Reading a binder for a staphylococcal sigma factor, one mutant at a time

What is the starting design, and how does it sit on its target? The target is a Sigma-70 family RNA polymerase sigma factor from Staphylococcaceae, possibly one domain of it. Such proteins help RNA polymerase recognise promoters.

The target's sequence: MKEYTPKDVIGMMRTYSDDIKMRDRLKREYEEERNASSVSAAQYGIESVMPHGNGVSNPTQKAAEQLLLQYGALERVQAKIDFIDERSKRIHKNQHIVTLALRLEGETCQYIANILEVKRTRVQNIINEMAQLMCKNDEEYRLYCAKKNINPIY

The binder is a 64-residue helical minibinder.

The starting binder's sequence: MDEIEEQVEEIVEKVGGDEISSIMIQSLVILARENPDFLDSLEGATSAEEIRAVFYEYAKQFAR

Predicted complex (target, then binder):
Amino acid sequence: MKEYTPKDVIGMMRTYSDDIKMRDRLKREYEEERNASSVSAAQYGIESVMPHGNGVSNPTQKAAEQLLLQYGALERVQAKIDFIDERSKRIHKNQHIVTLALRLEGETCQYIANILEVKRTRVQNIINEMAQLMCKNDEEYRLYCAKKNINPIY
Amino acid sequence: MDEIEEQVEEIVEKVGGDEISSIMIQSLVILARENPDFLDSLEGATSAEEIRAVFYEYAKQFAR
């Protein structure tokens, strides 16, 4: 699993709603291109999947290269979503849970502050604290839970 | 899993729960425990969008 800094995670929380939409779009595009490549491969036979070194792409090789790029993009977006989904389980304070839920829906820190009737800086501090908690490795997380007298999740 | 958490999860699954994050489900459970009317409002939801709308309506009451 790729390691993220707290700063990375704050950005990932901010973009989470957009990342979900991007993941869904990339999945659709990947399946459409995969289906098109399967039909093309059937028409041209197996030579269409073999690399060649002349630098001129045929349509089937171009489709295969596009598929690899789309899968890589999908994998990167999905990794960010998976990290947030898994590490959000570490959040245990009710106000923090509600803050995170709103943030992951795409709401701004100011809007969240208005809903919870707190200052924007309080929301920013909550988000920073959550990001730090999400970034703890397994040992740091277990020590954190012991200090707070809570049961670790994983 | 307690009874309220199970009820919330059943409601979420009914409307296509794969579009609702785990943290949103936890938030729904919190509100359901604190506000008796919330669960009734949530049971009326027919889409993920309606679940989020009910959540937003009650979130102010939780913070207070």

Every structure here is computed, and so is every verdict on binding; nothing was measured.

Two binder helices do most of the work. On helix 2, Ile23 lies against the target's Ile97, Leu100, Ala101 and Leu104, Ile30 meets Asn94 and Ile97, Met24 touches Glu105, and the Ser27 side chain hydrogen-bonds to the backbone of Ile97. On helix 4, Phe55 and Phe62 reach Val98, Tyr56 hydrogen-bonds to Glu107, Arg52 forms a salt bridge with Glu105, and Lys60 rests on Ile115. Ala63, just beyond, meets Leu116.

Had Phe55Val and Lys60Glu been chosen, would the binder hold the target more firmly? In the starting design, Phe55 covers the target's Val98 and Leu102, while Lys60 lies along Ile115.

No, far less firmly, by prediction. The new side chains are placed too uncertainly to read their contacts. Valine is smaller than phenylalanine and may cover less of the oily surface, but the two substitutions are not separated. The starting design remains the best design so far.

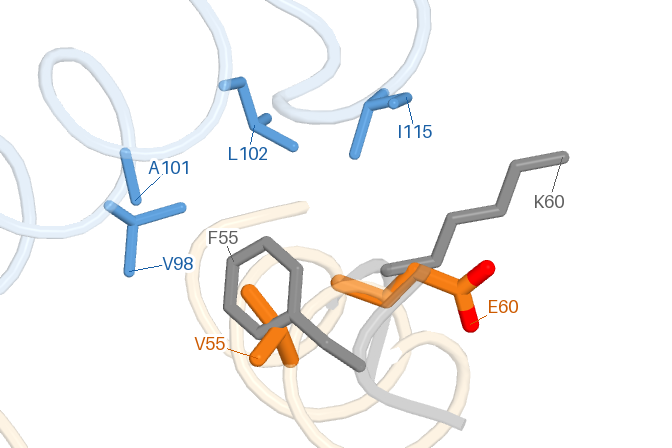
Close-up of Phe55Val and Lys60Glu near the target's Val98, Ala101, Leu102 and Ile115, with old side chains gray, new ones orange and target residues blue. Only one of the repeated predictions is pictured each time, with dashes for its possible hydrogen bonds; some don't hold up in repeat predictions, and the text doesn't count them.

Do Ile30Val and Lys60Ala together make this binder stickier to the target? Ile30 touches the target's Asn94 and Ile97, and Lys60 touches Ile115.

Yes, much stickier, the model predicts. Val30 keeps both of its predecessor's contacts, whereas Ala60 only grazes Ile115 and Arg52 no longer packs against Glu105. The contacts do not explain so large a gain. This mutant becomes the best design so far, carrying Val30 and Ala60 forward.

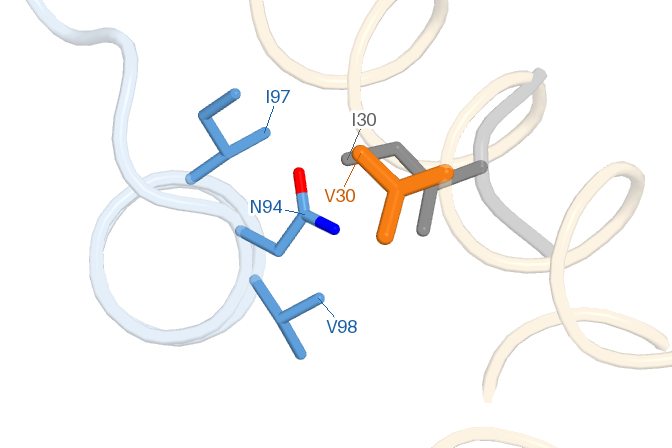
Close-up of Ile30Val with the target's Asn94, Ile97 and Val98.

Does the Ser27Val and Phe62Thr mutant outperform the best design so far? Ser27 hydrogen-bonds to the backbone of the target's Ile97, and Phe62 covers Val98.

No, it is predicted to underperform by a wide margin. Val27 now touches Ile97 and Ala101 but cannot make the serine's hydrogen bond, and Thr62 has no lasting contact. Nearby, Ile23 loses Ile97 and Ala101 while meeting Asp85 and Leu104. The bulkier valine may be disturbing that neighbour, though either substitution could be responsible. The best design so far is unchanged.

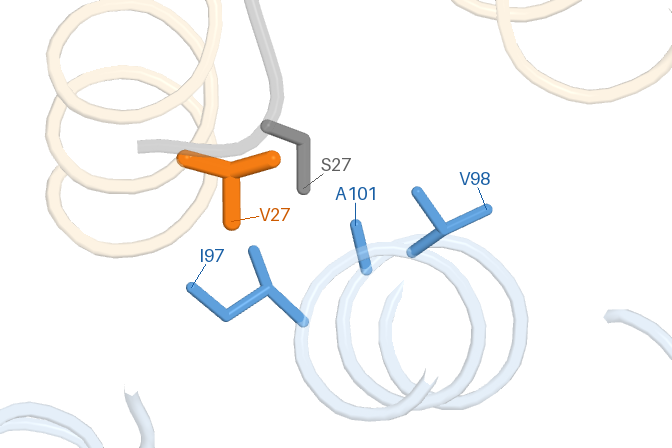
Close-up of Ser27Val with the target's Ile97, Val98 and Ala101.

Could you check for me whether Ile23Leu with Phe62Tyr gives the target a stronger partner than the best design so far? Ile23 touches the target's Ile97, Leu100 and Ala101; Phe62 touches Val98.

No, a much weaker one, according to the prediction. Leu23 gains Leu104 but loses Ile97, and Tyr62 turns up beside Asn94 and Gln95 instead of Val98. Tyrosine's polar hydroxyl may suit an oily contact less well, but the leucine could equally be at fault. Neither substitution is kept.

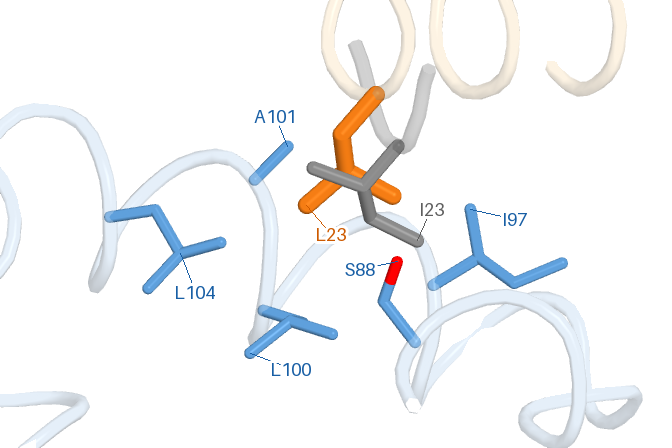
Close-up of Ile23Leu with the target's Ser88, Ile97, Leu100, Ala101 and Leu104.

Would Val30Thr and Glu34Ala let the binder hold on more firmly? Val30 sits against the target's Asn94 and Ile97, while Glu34 lightly brushes Asn94.

No, less firmly, in the prediction. Thr30 keeps Asn94 but loses Ile97, and Ala34 makes no steady contact. Threonine is more polar than valine, so it is plausibly a poorer match for the oily Ile97. The loss of Glu34 may also contribute. Val30 and Glu34 stay.

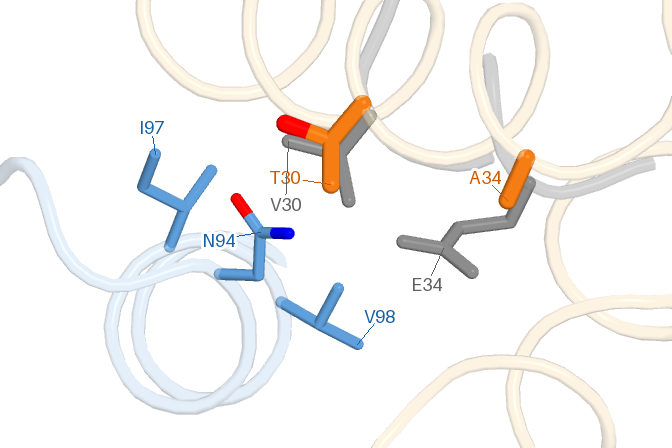
Close-up of Val30Thr and Glu34Ala with the target's Asn94, Ile97 and Val98.

Do Ser22Pro and Ser27Ala make the binder stickier? Ser22 has no steady contact with the target, and Ser27 holds its hydrogen bond to the backbone of Ile97.

Yes, much stickier, as modelled. Pro22 now rests against Asp85, and Ile23 additionally reaches Leu104. Ala27 gives up the hydrogen bond and only skims Ile97 and Ala101. The added contacts around Pro22 and Ile23 may outweigh that loss, but the pair was tried only together. Both substitutions join the best design so far.

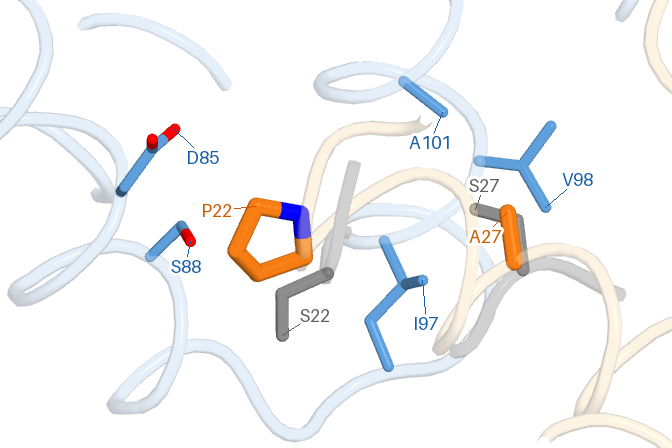
Close-up of Ser27Ala and Ser22Pro with the target's Asp85, Ser88, Ile97, Val98 and Ala101.

Does the mutant with Gly44Ala and Ala60Lys outperform the best design so far? Gly44 is away from the target, and Ala60 only grazes Ile115.

No, the two are predicted to perform alike. Ala44 still touches nothing, and Lys60 makes light contact with Tyr111 and Ile115. Gln26 gains a hydrogen bond to the backbone of Ile91, and Phe55 meets Ala101, yet these additions bring no predicted benefit. The best design so far keeps Gly44 and Ala60.

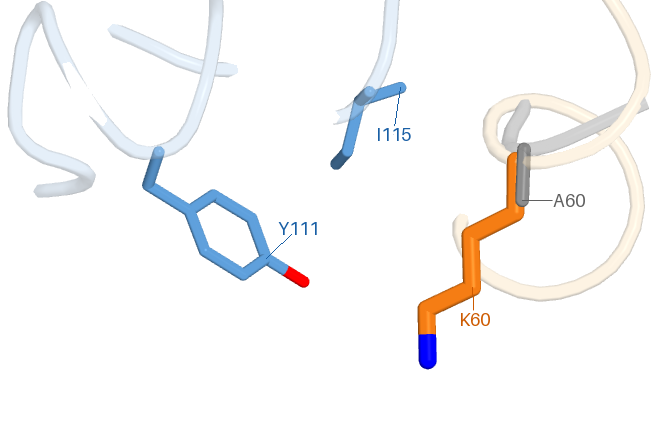
Close-up of Ala60Lys with the target's Tyr111 and Ile115.

Is a binder with Ile23Lys and Ala27Ser a stronger partner for the target? Ile23 now touches Ser88, Ile97, Leu100, Ala101 and Leu104, and Ala27 lightly meets Ile97 and Ala101.

No, a far weaker one, the prediction says. Ser27 restores the hydrogen bond to the backbone of Ile97, but Lys23 retains only Leu104, and Pro22 loses Asp85. A charged lysine is probably a poor fit for this mostly oily patch, and the regained hydrogen bond does not rescue the pair. The mutant is set aside.

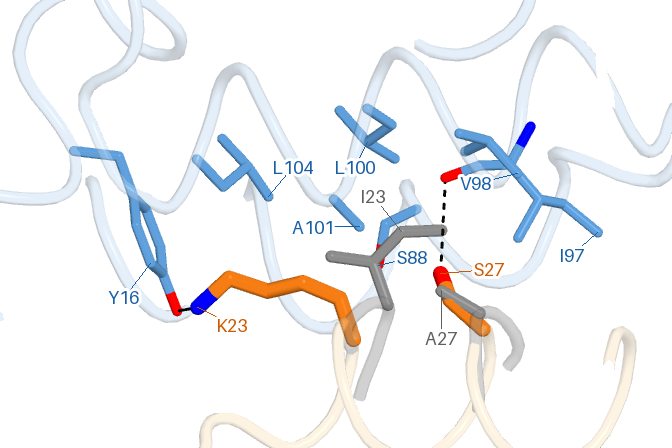
Close-up of Ile23Lys and Ala27Ser with the target's Tyr16, Ser88, Ile97, Val98, Leu100, Ala101 and Leu104.

Had Pro22His and Phe62Met been chosen, would the grip be firmer? Pro22 rests on the target's Asp85, and Phe62 on Asn94 and Val98.

No, it is predicted to be less firm. His22 moves to Lys89, Met62 keeps only Val98, and Ile23 loses Ser88 and Leu104. The weakened contacts of Ile23 may matter, but the pair does not reveal which substitution costs more. Pro22 and Phe62 remain.

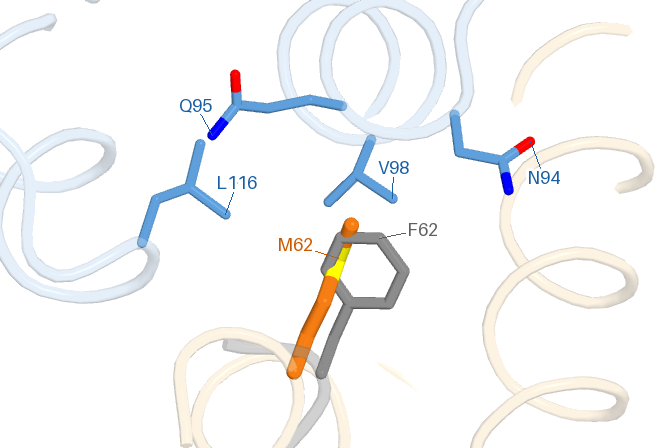
Close-up of Phe62Met with the target's Asn94, Gln95, Val98 and Leu116.

Do Ile23Asn and Phe55Gly make the binder stickier? Ile23 spans Ser88, Ile97, Leu100, Ala101 and Leu104, while Phe55 covers Leu102.

No, much less sticky, by prediction. Asn23 hydrogen-bonds to Ser88 and still touches Leu104, but its other contacts vanish. Gly55, with no side chain beyond hydrogen, touches nothing steadily. Losing oily surface at both places is a likely reason for the drop, though their shares are unknown. The best design so far stands.

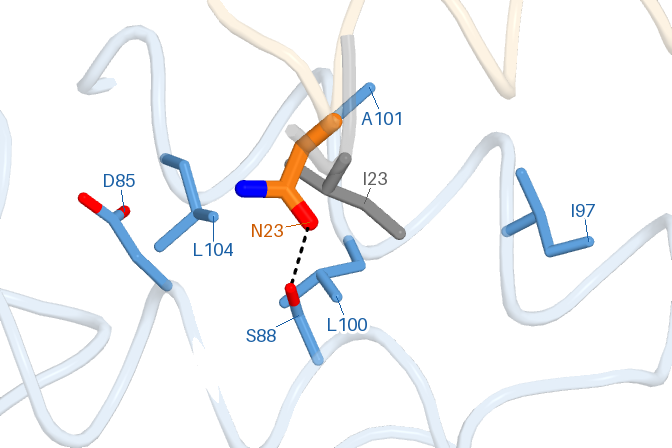
Close-up of Ile23Asn with the target's Asp85, Ser88, Ile97, Leu100, Ala101 and Leu104.

Does the Phe62Leu and Ala63His mutant outperform the best design so far? Phe62 touches the target's Asn94 and Val98, and Ala63 touches Leu116 and Glu117.

No, they are predicted to perform about alike. Leu62 has no steady contact, and His63 keeps Glu117 but loses Leu116. The lost contacts would suggest a decline, so they do not explain the tie. Neither substitution is carried forward.

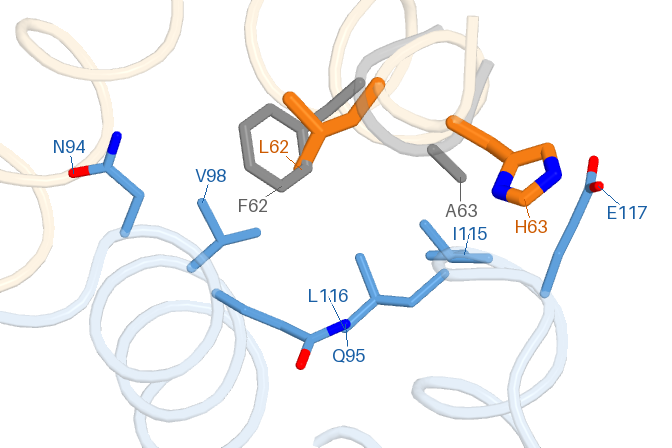
Close-up of Ala63His and Phe62Leu with the target's Asn94, Gln95, Val98, Ile115, Leu116 and Glu117.

Could you check whether Ala59Val and Ala60Lys together give the target a stronger partner? Both alanines merely graze Ile115.

Yes, a stronger one, as predicted. Val59 and Lys60 both now pack against Ile115. Valine's larger oily side chain suits isoleucine, and Ala60Lys brought no gain when paired earlier with Gly44Ala, which hints that Val59 matters here without proving it. The best design so far now carries Val59 and Lys60.

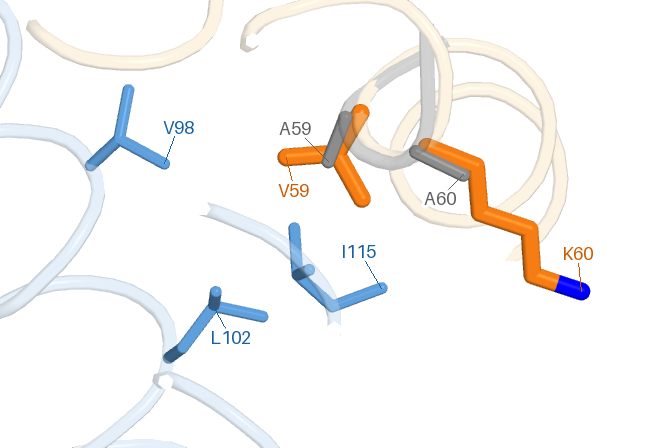
Close-up of Ala59Val and Ala60Lys with the target's Val98, Leu102 and Ile115.

Would Ile23Phe and Ala63Met make the binder hold more firmly? Ile23 has its full set of contacts from Ser88 to Leu104, and Ala63 meets Leu116 and Glu117.

No, far less firmly, the model predicts. Phe23 keeps all those contacts and adds Ile91, while Met63 trades Glu117 for Gln95. Yet Pro22 loses Asp85 and Phe62 loses Leu116. The larger side chains may crowd their surroundings, so more contact at one position need not help. Both substitutions are dropped.

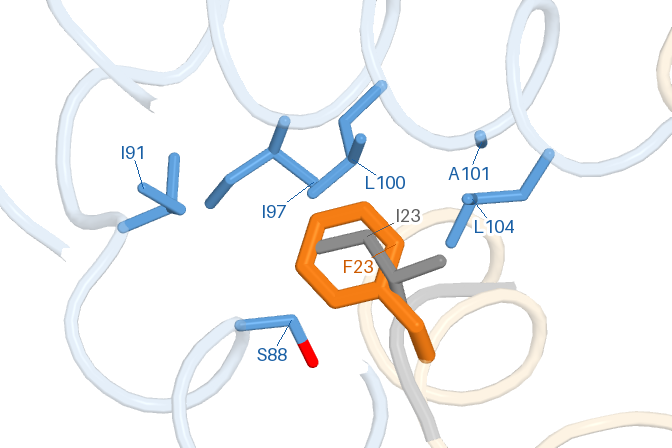
Close-up of Ile23Phe with the target's Ser88, Ile91, Ile97, Leu100, Ala101 and Leu104.

Do Pro22Phe and Ile23Leu make it stickier? Pro22 lies on Asp85; Ile23 touches Ser88, Ile97, Leu100, Ala101 and Leu104.

No, much less sticky, in the prediction. Phe22 shifts to Lys89, Leu23 loses only Ser88, and Lys60 drops its contact with Ile115. Leucine's oily contacts survive, so they alone do not account for the large fall. Pro22 and Ile23 are retained.

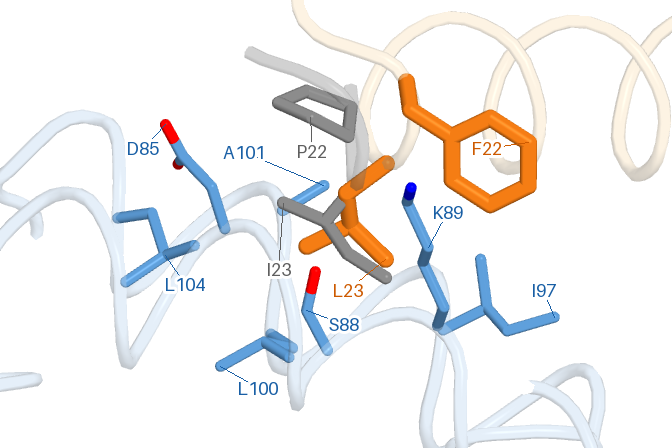
Close-up of Ile23Leu and Pro22Phe with the target's Asp85, Ser88, Lys89, Ile97, Leu100, Ala101 and Leu104.

Does the Gln26Arg and Phe62Asn mutant outperform the best design so far? Gln26 lightly touches Ser88, Lys89, Ile91 and Ile97; Phe62 meets Asn94, Gln95, Val98 and Leu116.

No, their predicted performance is about equal. Arg26 hydrogen-bonds to the backbone of Ser88 and Ile91 and packs on Ile97, while Asn62 has no steady contact. Arg52 also packs on Glu105. Gains at one end may offset losses at the other. The best design so far is unchanged.

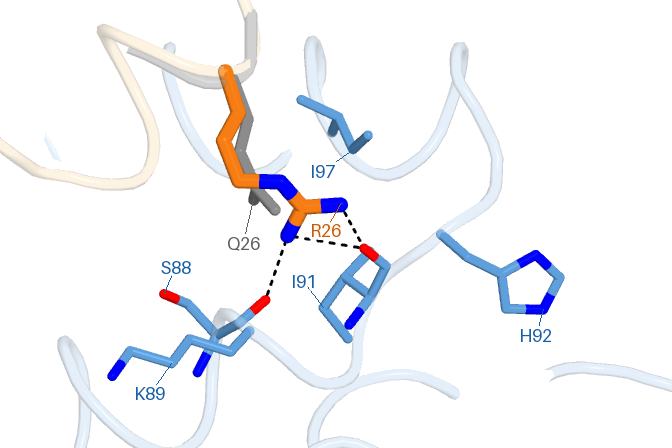
Close-up of Gln26Arg with the target's Ser88, Lys89, Ile91, His92 and Ile97.

Is a binder with Gln26Lys and Arg64His a stronger partner? Gln26 makes only light contacts, and Arg64 barely reaches Glu117.

No, an equivalent one, by prediction. Lys26 hydrogen-bonds to the backbone of Lys89 and Ile91 and packs on Ile97, and His64 hydrogen-bonds to Glu117. Even so, these extra polar contacts bring no predicted gain; placing a positive lysine near the target's Lys89 may cancel some benefit. Gln26 and Arg64 stay.

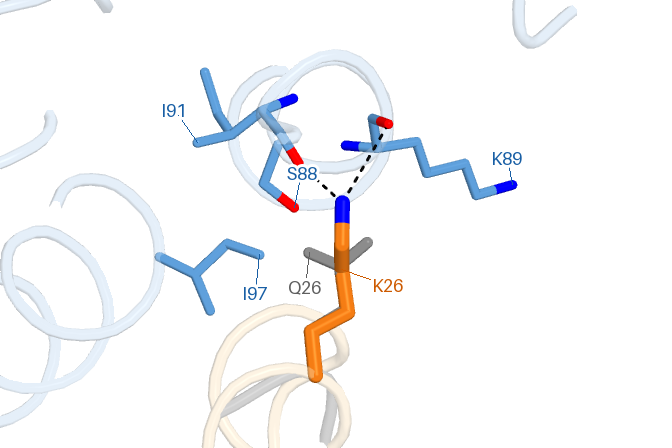
Close-up of Gln26Lys with the target's Ser88, Lys89, Ile91 and Ile97.

Had Ala27Gly and Val30Ala been chosen, would the binder hold more firmly? Ala27 skims Ile97 and Ala101, and Val30 packs on Asn94 and Ile97.

No, far less firmly, the prediction indicates. Gly27 only brushes Ile97, Ala30 keeps Asn94 but not Ile97, and contacts from Lys60 to Ile115 and Phe62 to Leu116 disappear. Trimming two side chains probably leaves the oily surface less well covered. The mutant is not adopted.

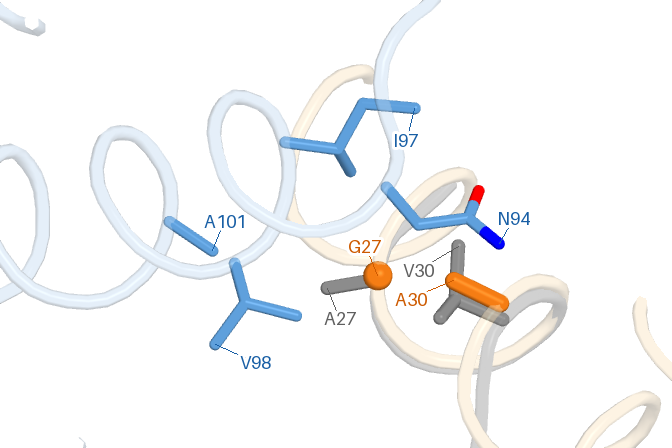
Close-up of Val30Ala and Ala27Gly with the target's Asn94, Ile97, Val98 and Ala101.

Which design finishes as the overall best? It is the one carrying Ser22Pro, Ser27Ala, Ile30Val and Ala59Val, with Lys60 back as in the starting design. It is predicted to bind far better than the start.

The final binder's sequence: MDEIEEQVEEIVEKVGGDEISPIMIQALVVLARENPDFLDSLEGATSAEEIRAVFYEYVKQFAR

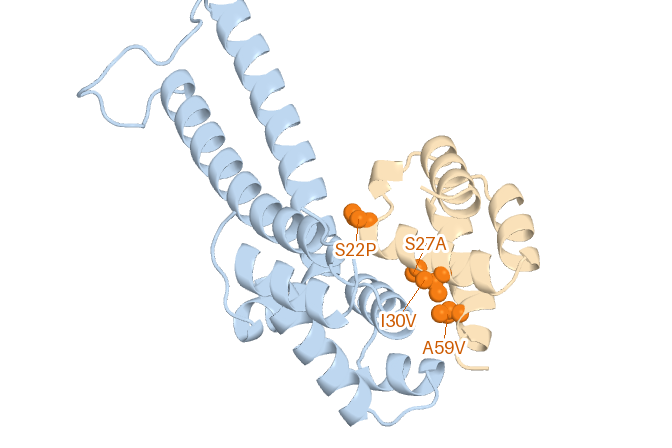
The whole final complex, with the target pale blue, the binder pale orange and the side chains that differ from the start as orange spheres.

What does this target want from a binder? The predictions favor an oily, well-fitted side chain at position 23, against Ile97, Leu100, Ala101 and Leu104. Isoleucine is the one to keep: leucine, phenylalanine, lysine and asparagine all appear in much weaker mutants, though always beside another substitution. At position 30, valine is favored over threonine and alanine, which both lose Ile97. Proline at 22 and alanine at 27 work well as a pair; their separate shares are unknown.

On helix 4, the predictions favor keeping Phe55 over Leu102 and valine at 59 against Ile115. Position 60 accepts lysine or alanine, while glutamate appears only in a losing pair. Phe62 makes broad contacts, yet leucine and asparagine there each appear in a mutant that ties, so it is not clearly essential. Met24, Arg52 and Tyr56 contact Glu105 and Glu107, with Tyr56 also on Leu102 and Tyr111; they were never substituted, so keeping them is cautious rather than tested advice.

What should be avoided? Charged or polar side chains at position 23, shrinking positions 30 and 55, and counting contacts as if each were worth the same. Added hydrogen bonds from position 26 bring no predicted gain, and a larger side chain at 23 can touch more of the target and still accompany a much weaker prediction.